The target is 2-C-methyl-D-erythritol 2,4-cyclodiphosphate synthase from Bacteroidota.

Target sequence: MSYRIGFGVDYHQLVTGKKLWIGGIEIPHDKGATGHSDADVLLHAICDALLGALSLGDIGVHFPNNSDKYKDIDSKILLRETFDLIQKEGYDVVNIDSTICLERPRINPYVMKMRETIAPIVHLSVRDVSIKATTTEQMGFVGREEGLKAYATVLLEKKSENVAMGEM

Starting nanobody, numbered sequentially along its chain: DVQLQESGGGLVQAGGSLRLSCAASGSISSLLEVGWWRQAPGKEREFVARIYLSKSIKLADSVKGRFTISIDSAENTLALQMNRLKPEDTAVYYCFAIYKEGYWGQGTQVTVSS

Co-folded model of the target and the binder:
Amino acid sequence: MSYRIGFGVDYHQLVTGKKLWIGGIEIPHDKGATGHSDADVLLHAICDALLGALSLGDIGVHFPNNSDKYKDIDSKILLRETFDLIQKEGYDVVNIDSTICLERPRINPYVMKMRETIAPIVHLSVRDVSIKATTTEQMGFVGREEGLKAYATVLLEKKSENVAMGEM
Amino acid sequence: DVQLQESGGGLVQAGGSLRLSCAASGSISSLLEVGWWRQAPGKEREFVARIYLSKSIKLADSVKGRFTISIDSAENTLALQMNRLKPEDTAVYYCFAIYKEGYWGQGTQVTVSS
């Protein structure tokens, strides 16, 4: 049985007047992330981890930022389409582990809703999507609230060839 | 927020049919994705079927050829037509939707007796 690991990292600048999307949900805050999509740092890191596990490049290869098709797009769309690519290659997701580095706001109250949003997109139970949060103790760009970042790891498993239960 | 309410579950003999419905508080055609998941006793929830962007349909391999998923725009409901039911289809069936975030219904019990 073949397993593959993937790892993704993403960063975004925080600016006043933008909505803050993390993990597929909007978090109330006076700053939000900048980018060509909704700038959801966690979903982008997960997409990169999924693509990386299969050596398919990164999110920018598949969803170019110079295309009007993806301007202001909801990153849940990117995650769904990335997952469909993984399934086309014959893989299922086993689990996701992730960490969000963000000084403010506190995101722990939102973590369960993020997991409930992400898990069905990638065909996991909630228990298989882990999201952790940390600050940098006011050090660096995260600690000064100038930006945020996320890390994601995934484990993929090659799908078994099964005869379909057959009333097709 | 999107509120989802399932209906149409019940007891049916193997080989029979059921039609599940899911009513949504907002327009179903405006949702990014709608679908059905199920959870058998002692097992984790598993994917059954989804409609993505109101047109792209995917079904789990275990239900292909037996189940059909559709949107009734006039009734603003998501439907799951389940034919040739097997005891293995016994589960609580949940409606799921993606809009601003993910939303789940409360579930409806389907029991298939042999």

All structures and effects on binding described here were computed, and none has been tested by experiment.

## Variant 1: Y52→H

The first mutation, Y52→H in the nanobody's CDR2, was disfavored by the calculation relative to the starting design, our initial reference. The tyrosine had rested against target R80 and E81 and hydrogen-bonded to E81. Histidine gave no reliable model of the complex, so we could only suspect that its smaller, more polar ring covered this patch poorly.

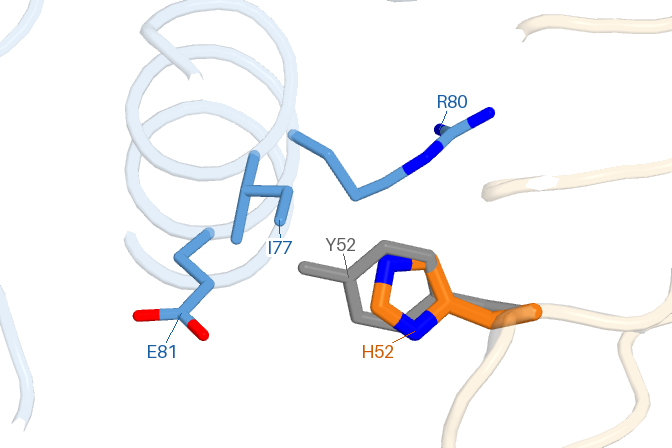
Y52→H near target I77, R80 and E81, with the old side chain gray, the new one orange and target residues blue. Dashes in these pictures mark polar contacts in a single prediction; the text follows the consensus of the predictions, so the two can differ.

## Variant 2: Y52→F

At the same position, Y52→F was favored and became the reference. Removing the hydroxyl cost the hydrogen bond to target E81, and the ring now lay against I77 and R80. Nonpolar packing apparently mattered more here than that bond.

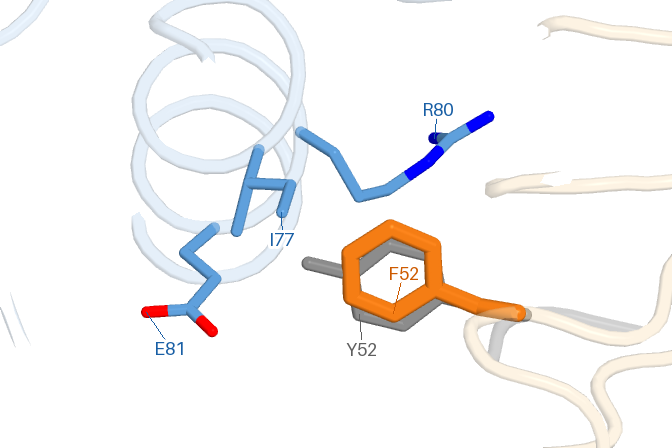
Y52→F beside target I77, R80 and E81.

## Variant 3: I98→L

The calculation favored I98→L in CDR3, and we carried it forward. Both isomers touched target K76 and I121, so the contacts alone did not explain the gain. Moving the branch farther from the backbone may have eased the fit.

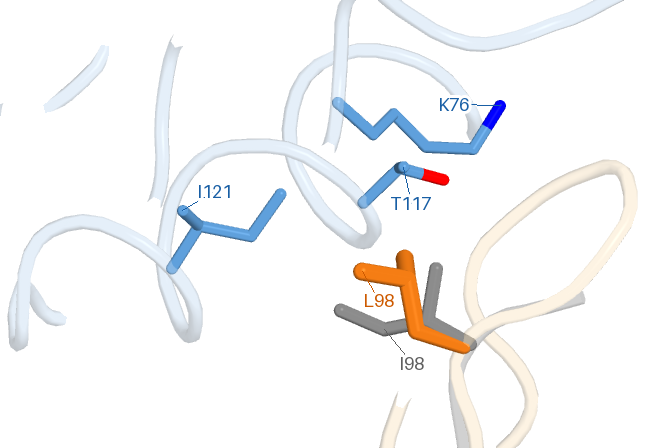
I98→L with target K76, T117 and I121.

## Variant 4: K100→L

Farther along CDR3, K100→L was strongly disfavored. Lysine had leaned on target W21 while its backbone hydrogen-bonded to K76, and with leucine the binding arrangement became uncertain. Since leucine has the same backbone, the trouble may have been a wholly nonpolar side chain at this position.

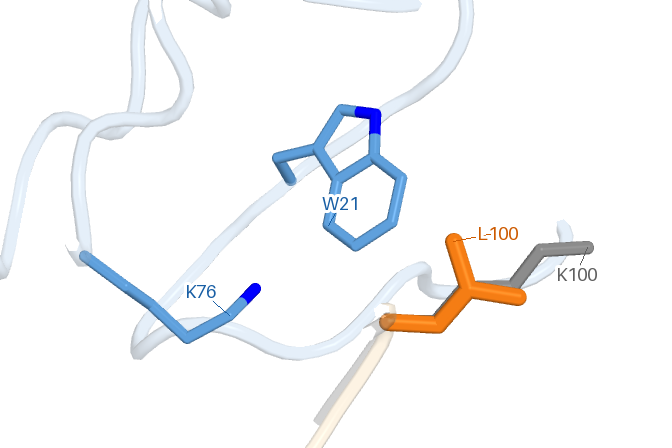
K100→L near target W21 and K76.

## Variant 5: R50→K

R50→K kept the positive charge in CDR2 and was heavily disfavored by the calculation. Arginine had formed a salt bridge with target D84 and lain against R80 despite their like charges. The lysine variant could not be placed with confidence. Perhaps arginine's flat guanidinium group combined packing and hydrogen bonding in a way that an amine could not.

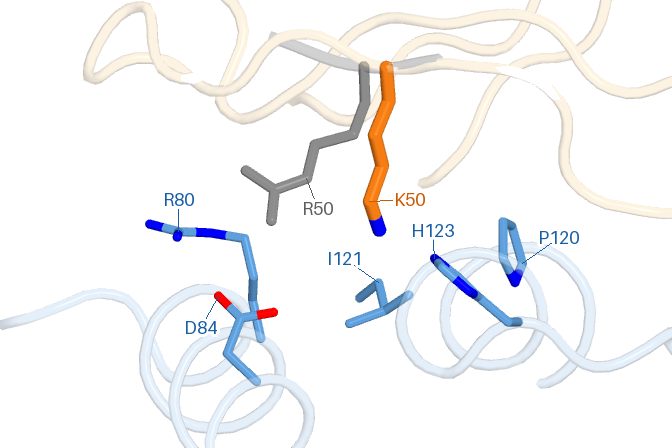
R50→K among target R80, D84, P120, I121 and H123.

## Variant 6: L32→G

In CDR1, L32→G was disfavored by a wide margin. Leucine had covered target D74, K76 and I77, whereas glycine made no lasting contact. Removing the side chain probably left that surface bare and may also have loosened the loop.

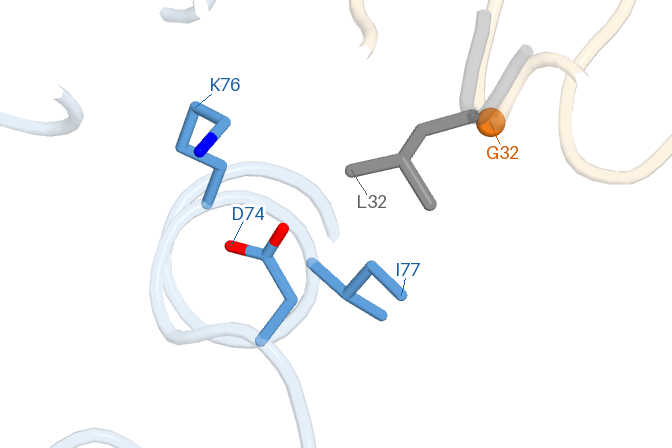
L32→G facing target D74, K76 and I77.

## Variant 7: F96→L

The calculation disfavored F96→L at the base of CDR3. Leucine still met target P120, as the ring had, but binder L32 lost touch with target D74, and binder L98 with target K76. This suggested that the larger ring helped seat other parts of the nanobody.

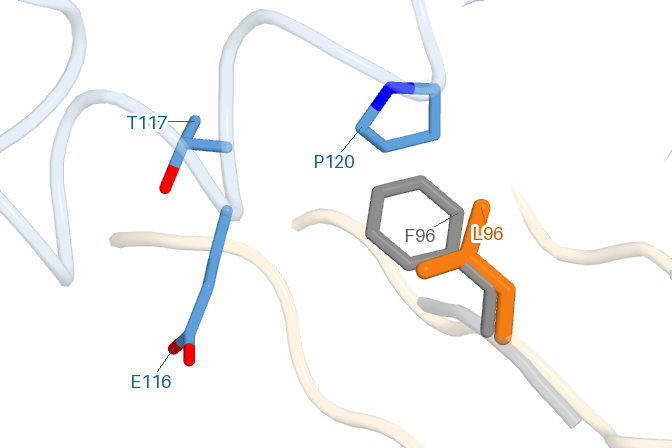
F96→L beside target E116, T117 and P120.

## Variant 8: L32→I

Back in CDR1, L32→I was favored, joining F52 and L98 in the reference. Isoleucine covered the same target residues, D74, K76 and I77, while binder R50 stopped packing against target R80. Neither observation explained the gain, though branching close to the backbone might have steadied the loop.

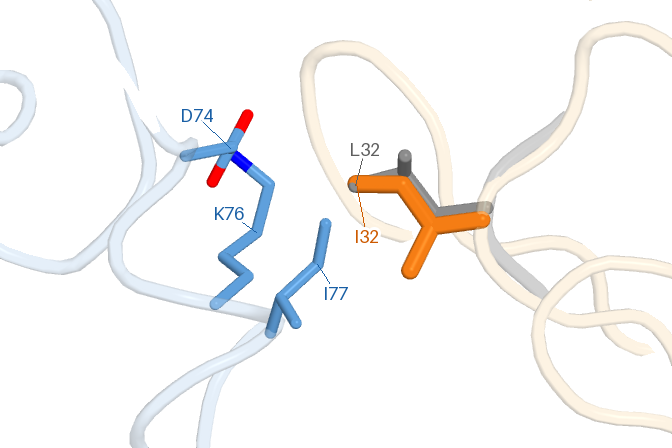
L32→I with target D74, K76 and I77.

## Variant 9: E33→Y

Next door in CDR1, E33→Y was strongly disfavored by the calculation. Glutamate had made a salt bridge with target R80, and no dependable complex emerged with tyrosine. The lost negative charge was a plausible cause, especially with binder R50 so near that target arginine, but the added bulk could also have contributed.

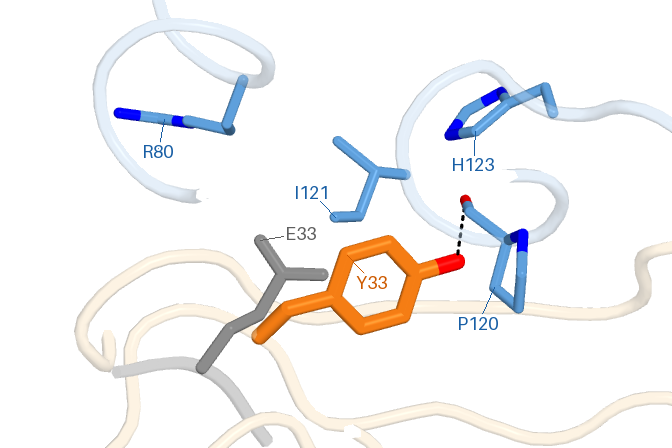
E33→Y near target R80, P120, I121 and H123.

## Variant 10: L98→A

Trimming a CDR3 side chain with L98→A was sharply disfavored. Leucine had reached both target K76 and I121, while the alanine variant found no convincing position on the target. A lone methyl group was presumably too short to span those residues.

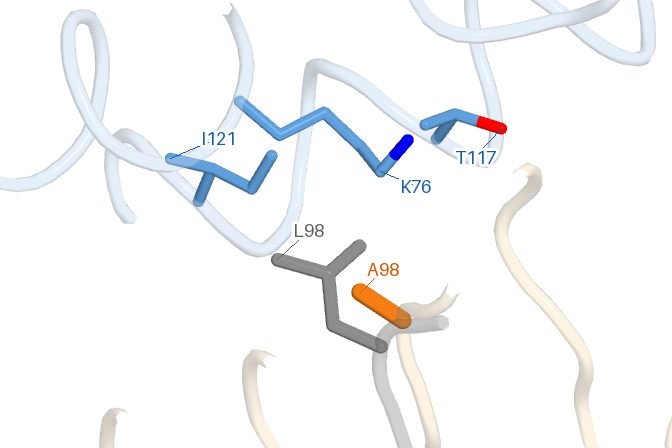
L98→A facing target K76, T117 and I121.

## Variant 11: K58→Y

The CDR2 mutation K58→Y was disfavored. In the reference, lysine only grazed target D84. Tyrosine hydrogen-bonded to target Q87 and lay against H123, and binder R50 regained its packing with target R80. These added contacts left the outcome unexplained, a reminder that a busier interface need not be predicted to bind better.

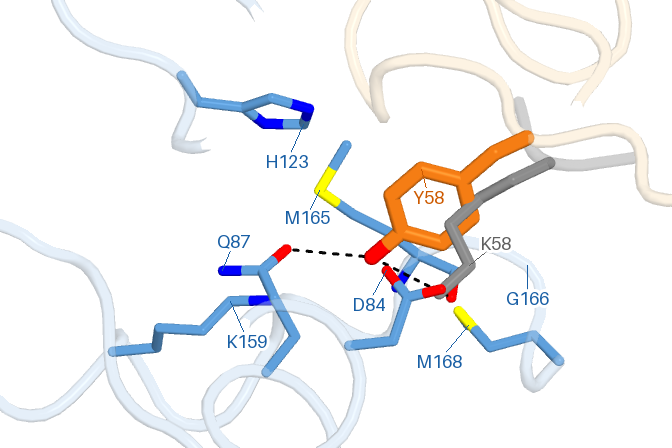
K58→Y with target residues including D84, Q87 and H123.

## Variant 12: L98→M

The calculation strongly disfavored L98→M in CDR3. Methionine kept leucine's contacts with target K76 and I121 and also reached T117, so no missing contact accounted for the penalty. Its longer, more flexible chain may have fitted less well than leucine's compact fork.

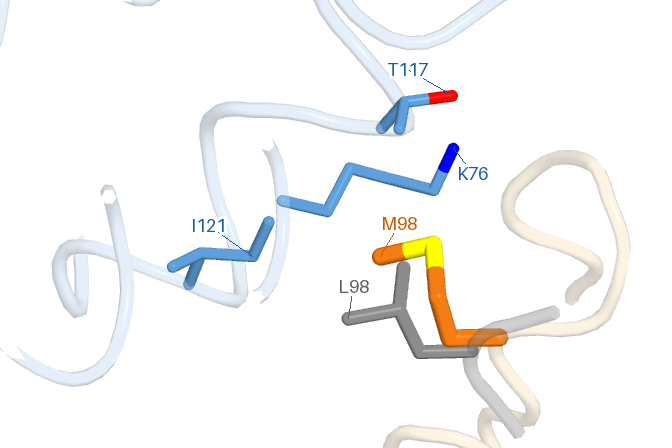
L98→M among target K76, T117 and I121.

## Variant 13: E101→D

E101→D, which shortened an acidic CDR3 side chain by one carbon, was disfavored. Aspartate preserved the packing and salt bridge with target K113 but no longer reached I25. Charge alone seemed insufficient, and length probably counted too.

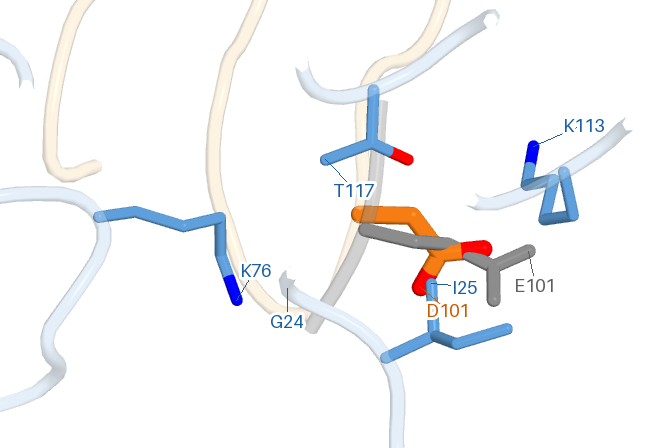
E101→D near target residues including I25 and K113.

## Variant 14: G102→A

One residue along in CDR3, G102→A was strongly favored by the calculation and entered the reference. Glycine had made backbone hydrogen bonds to target K113 and T117, and these gave way to alanine's packing against T117. The methyl group may have filled a small gap or restrained the loop enough to outweigh the lost bonds.

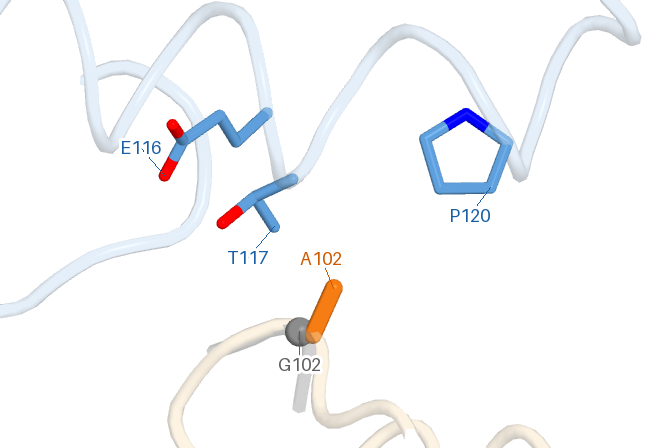
G102→A beside target E116, T117 and P120.

## Variant 15: F52→I

Against this updated reference, F52→I in CDR2 was disfavored. Phenylalanine by now spanned target I77, R80 and E81, but isoleucine reached only R80, and neighboring binder L53 lost its contact with target I77. A broad, flat ring seemed to suit this stretch of helix better than a branched chain.

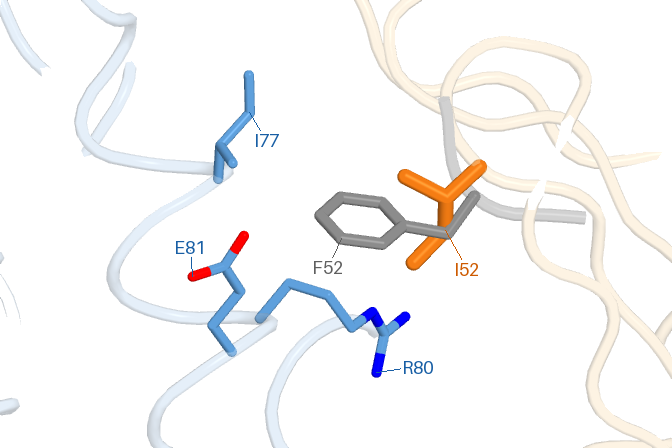
F52→I facing target I77, R80 and E81.

## Variant 16: K100→N

The calculation was essentially indifferent to K100→N in CDR3, so lysine stayed. Its backbone had hydrogen-bonded to target K76, whereas asparagine only brushed W21, G24, I25 and K76. Set beside the leucine result, this suggested that polarity mattered more here than positive charge or any particular contact.

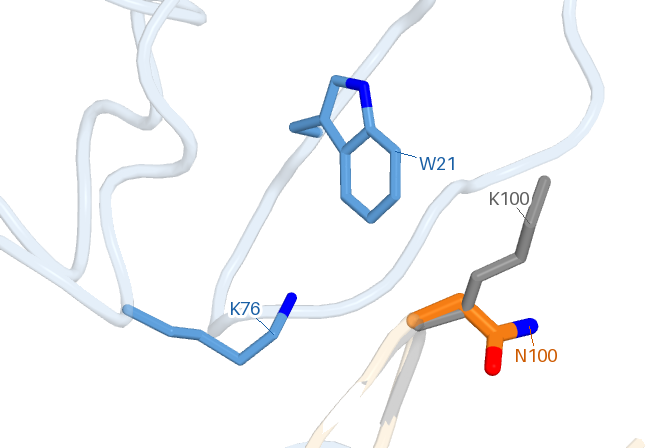
K100→N with target W21 and K76.

## Variant 17: E101→Y

E101→Y in CDR3 came out about even and was not adopted. Tyrosine gave up the salt bridge to target K113 but packed against both K113 and I25. Binder K100 gained contact with target W21 and a salt bridge to E26, while binder Y99 lost its backbone hydrogen bond to target K76. The gains and losses may have roughly canceled.

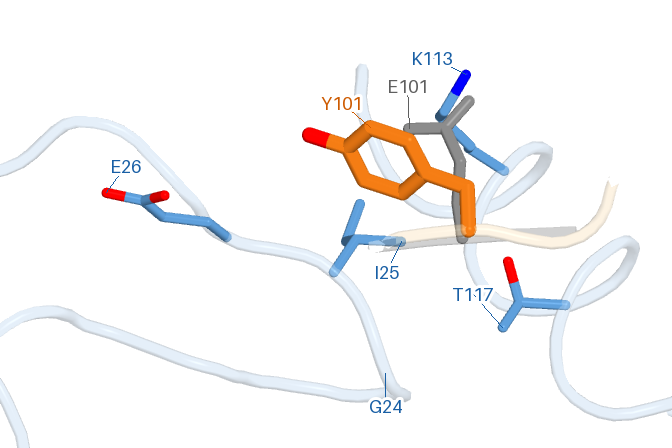
E101→Y near target residues including I25, E26 and K113.

## Variant 18: R50→Y

In CDR2, R50→Y was disfavored by the calculation. Tyrosine still lay against target R80 and removed the pairing of like charges, but the salt bridge to D84 became a hydrogen bond. A flat side chain that donates a hydrogen bond appeared to replace arginine in part, which might explain why the penalty was milder than with lysine.

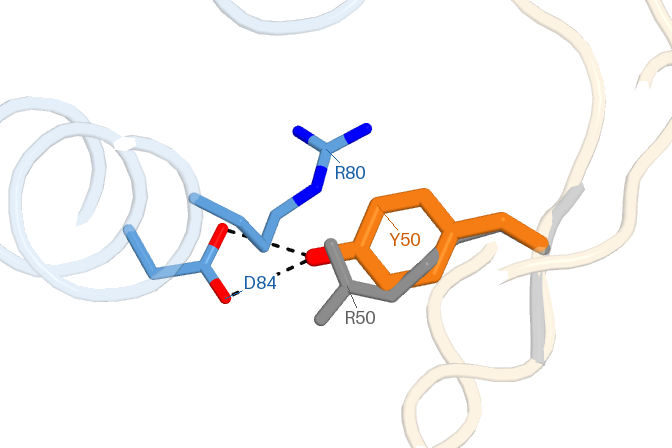
R50→Y beside target R80 and D84.

## The resulting design

The best design overall carried L32→I + Y52→F + I98→L + G102→A. The calculation strongly favored it over the starting nanobody, and its interface was predicted with confidence.

Final sequence: DVQLQESGGGLVQAGGSLRLSCAASGSISSLIEVGWWRQAPGKEREFVARIFLSKSIKLADSVKGRFTISIDSAENTLALQMNRLKPEDTAVYYCFALYKEAYWGQGTQVTVSS

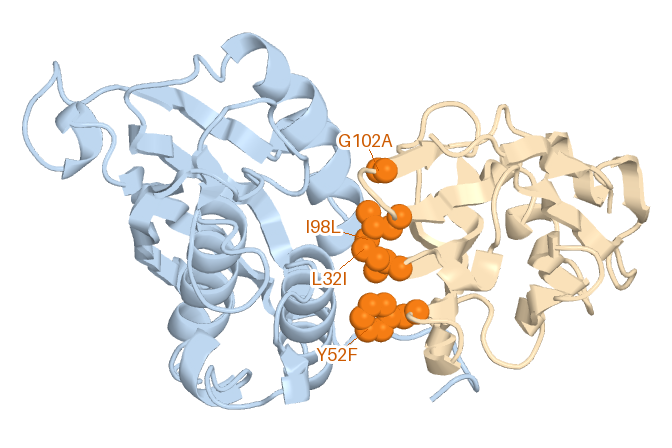
The whole final complex, with the target pale blue, the binder pale orange and side chains that differ from the start as orange spheres.

So what did this target want from a binder? The predictions favored closely fitted nonpolar side chains against its helices. That meant isoleucine at binder position 32 over target D74, K76 and I77, and phenylalanine at 52 across target I77, R80 and E81. In CDR3 it meant phenylalanine at 96 on target P120, leucine at 98 against target K76 and I121, and alanine at 102 on target T117. Binder framework residues W37, F47 and W104 covered the target's P120 and H123 patch, though they were never varied.

The predictions also favored keeping two charge pairs, binder E33 with target R80 and binder R50 with target D84. Another, binder E44 with target R127, went unprobed. There was more freedom at binder position 100, where lysine and the polar asparagine fared alike, and at 101, where either glutamate or tyrosine seemed to offer enough reach.

The predictions argued against stripping down the side chains at binder positions 32 and 98, replacing the rings at 52 and 96 with branched chains, and substituting tyrosine at 33, 50 or 58. They also went against histidine at 52, lysine at 50, methionine at 98, leucine at 100 and aspartate at 101. In these models, keeping a residue's chemical class or adding contacts was not enough, and the shape of the side chain often appeared to decide the outcome.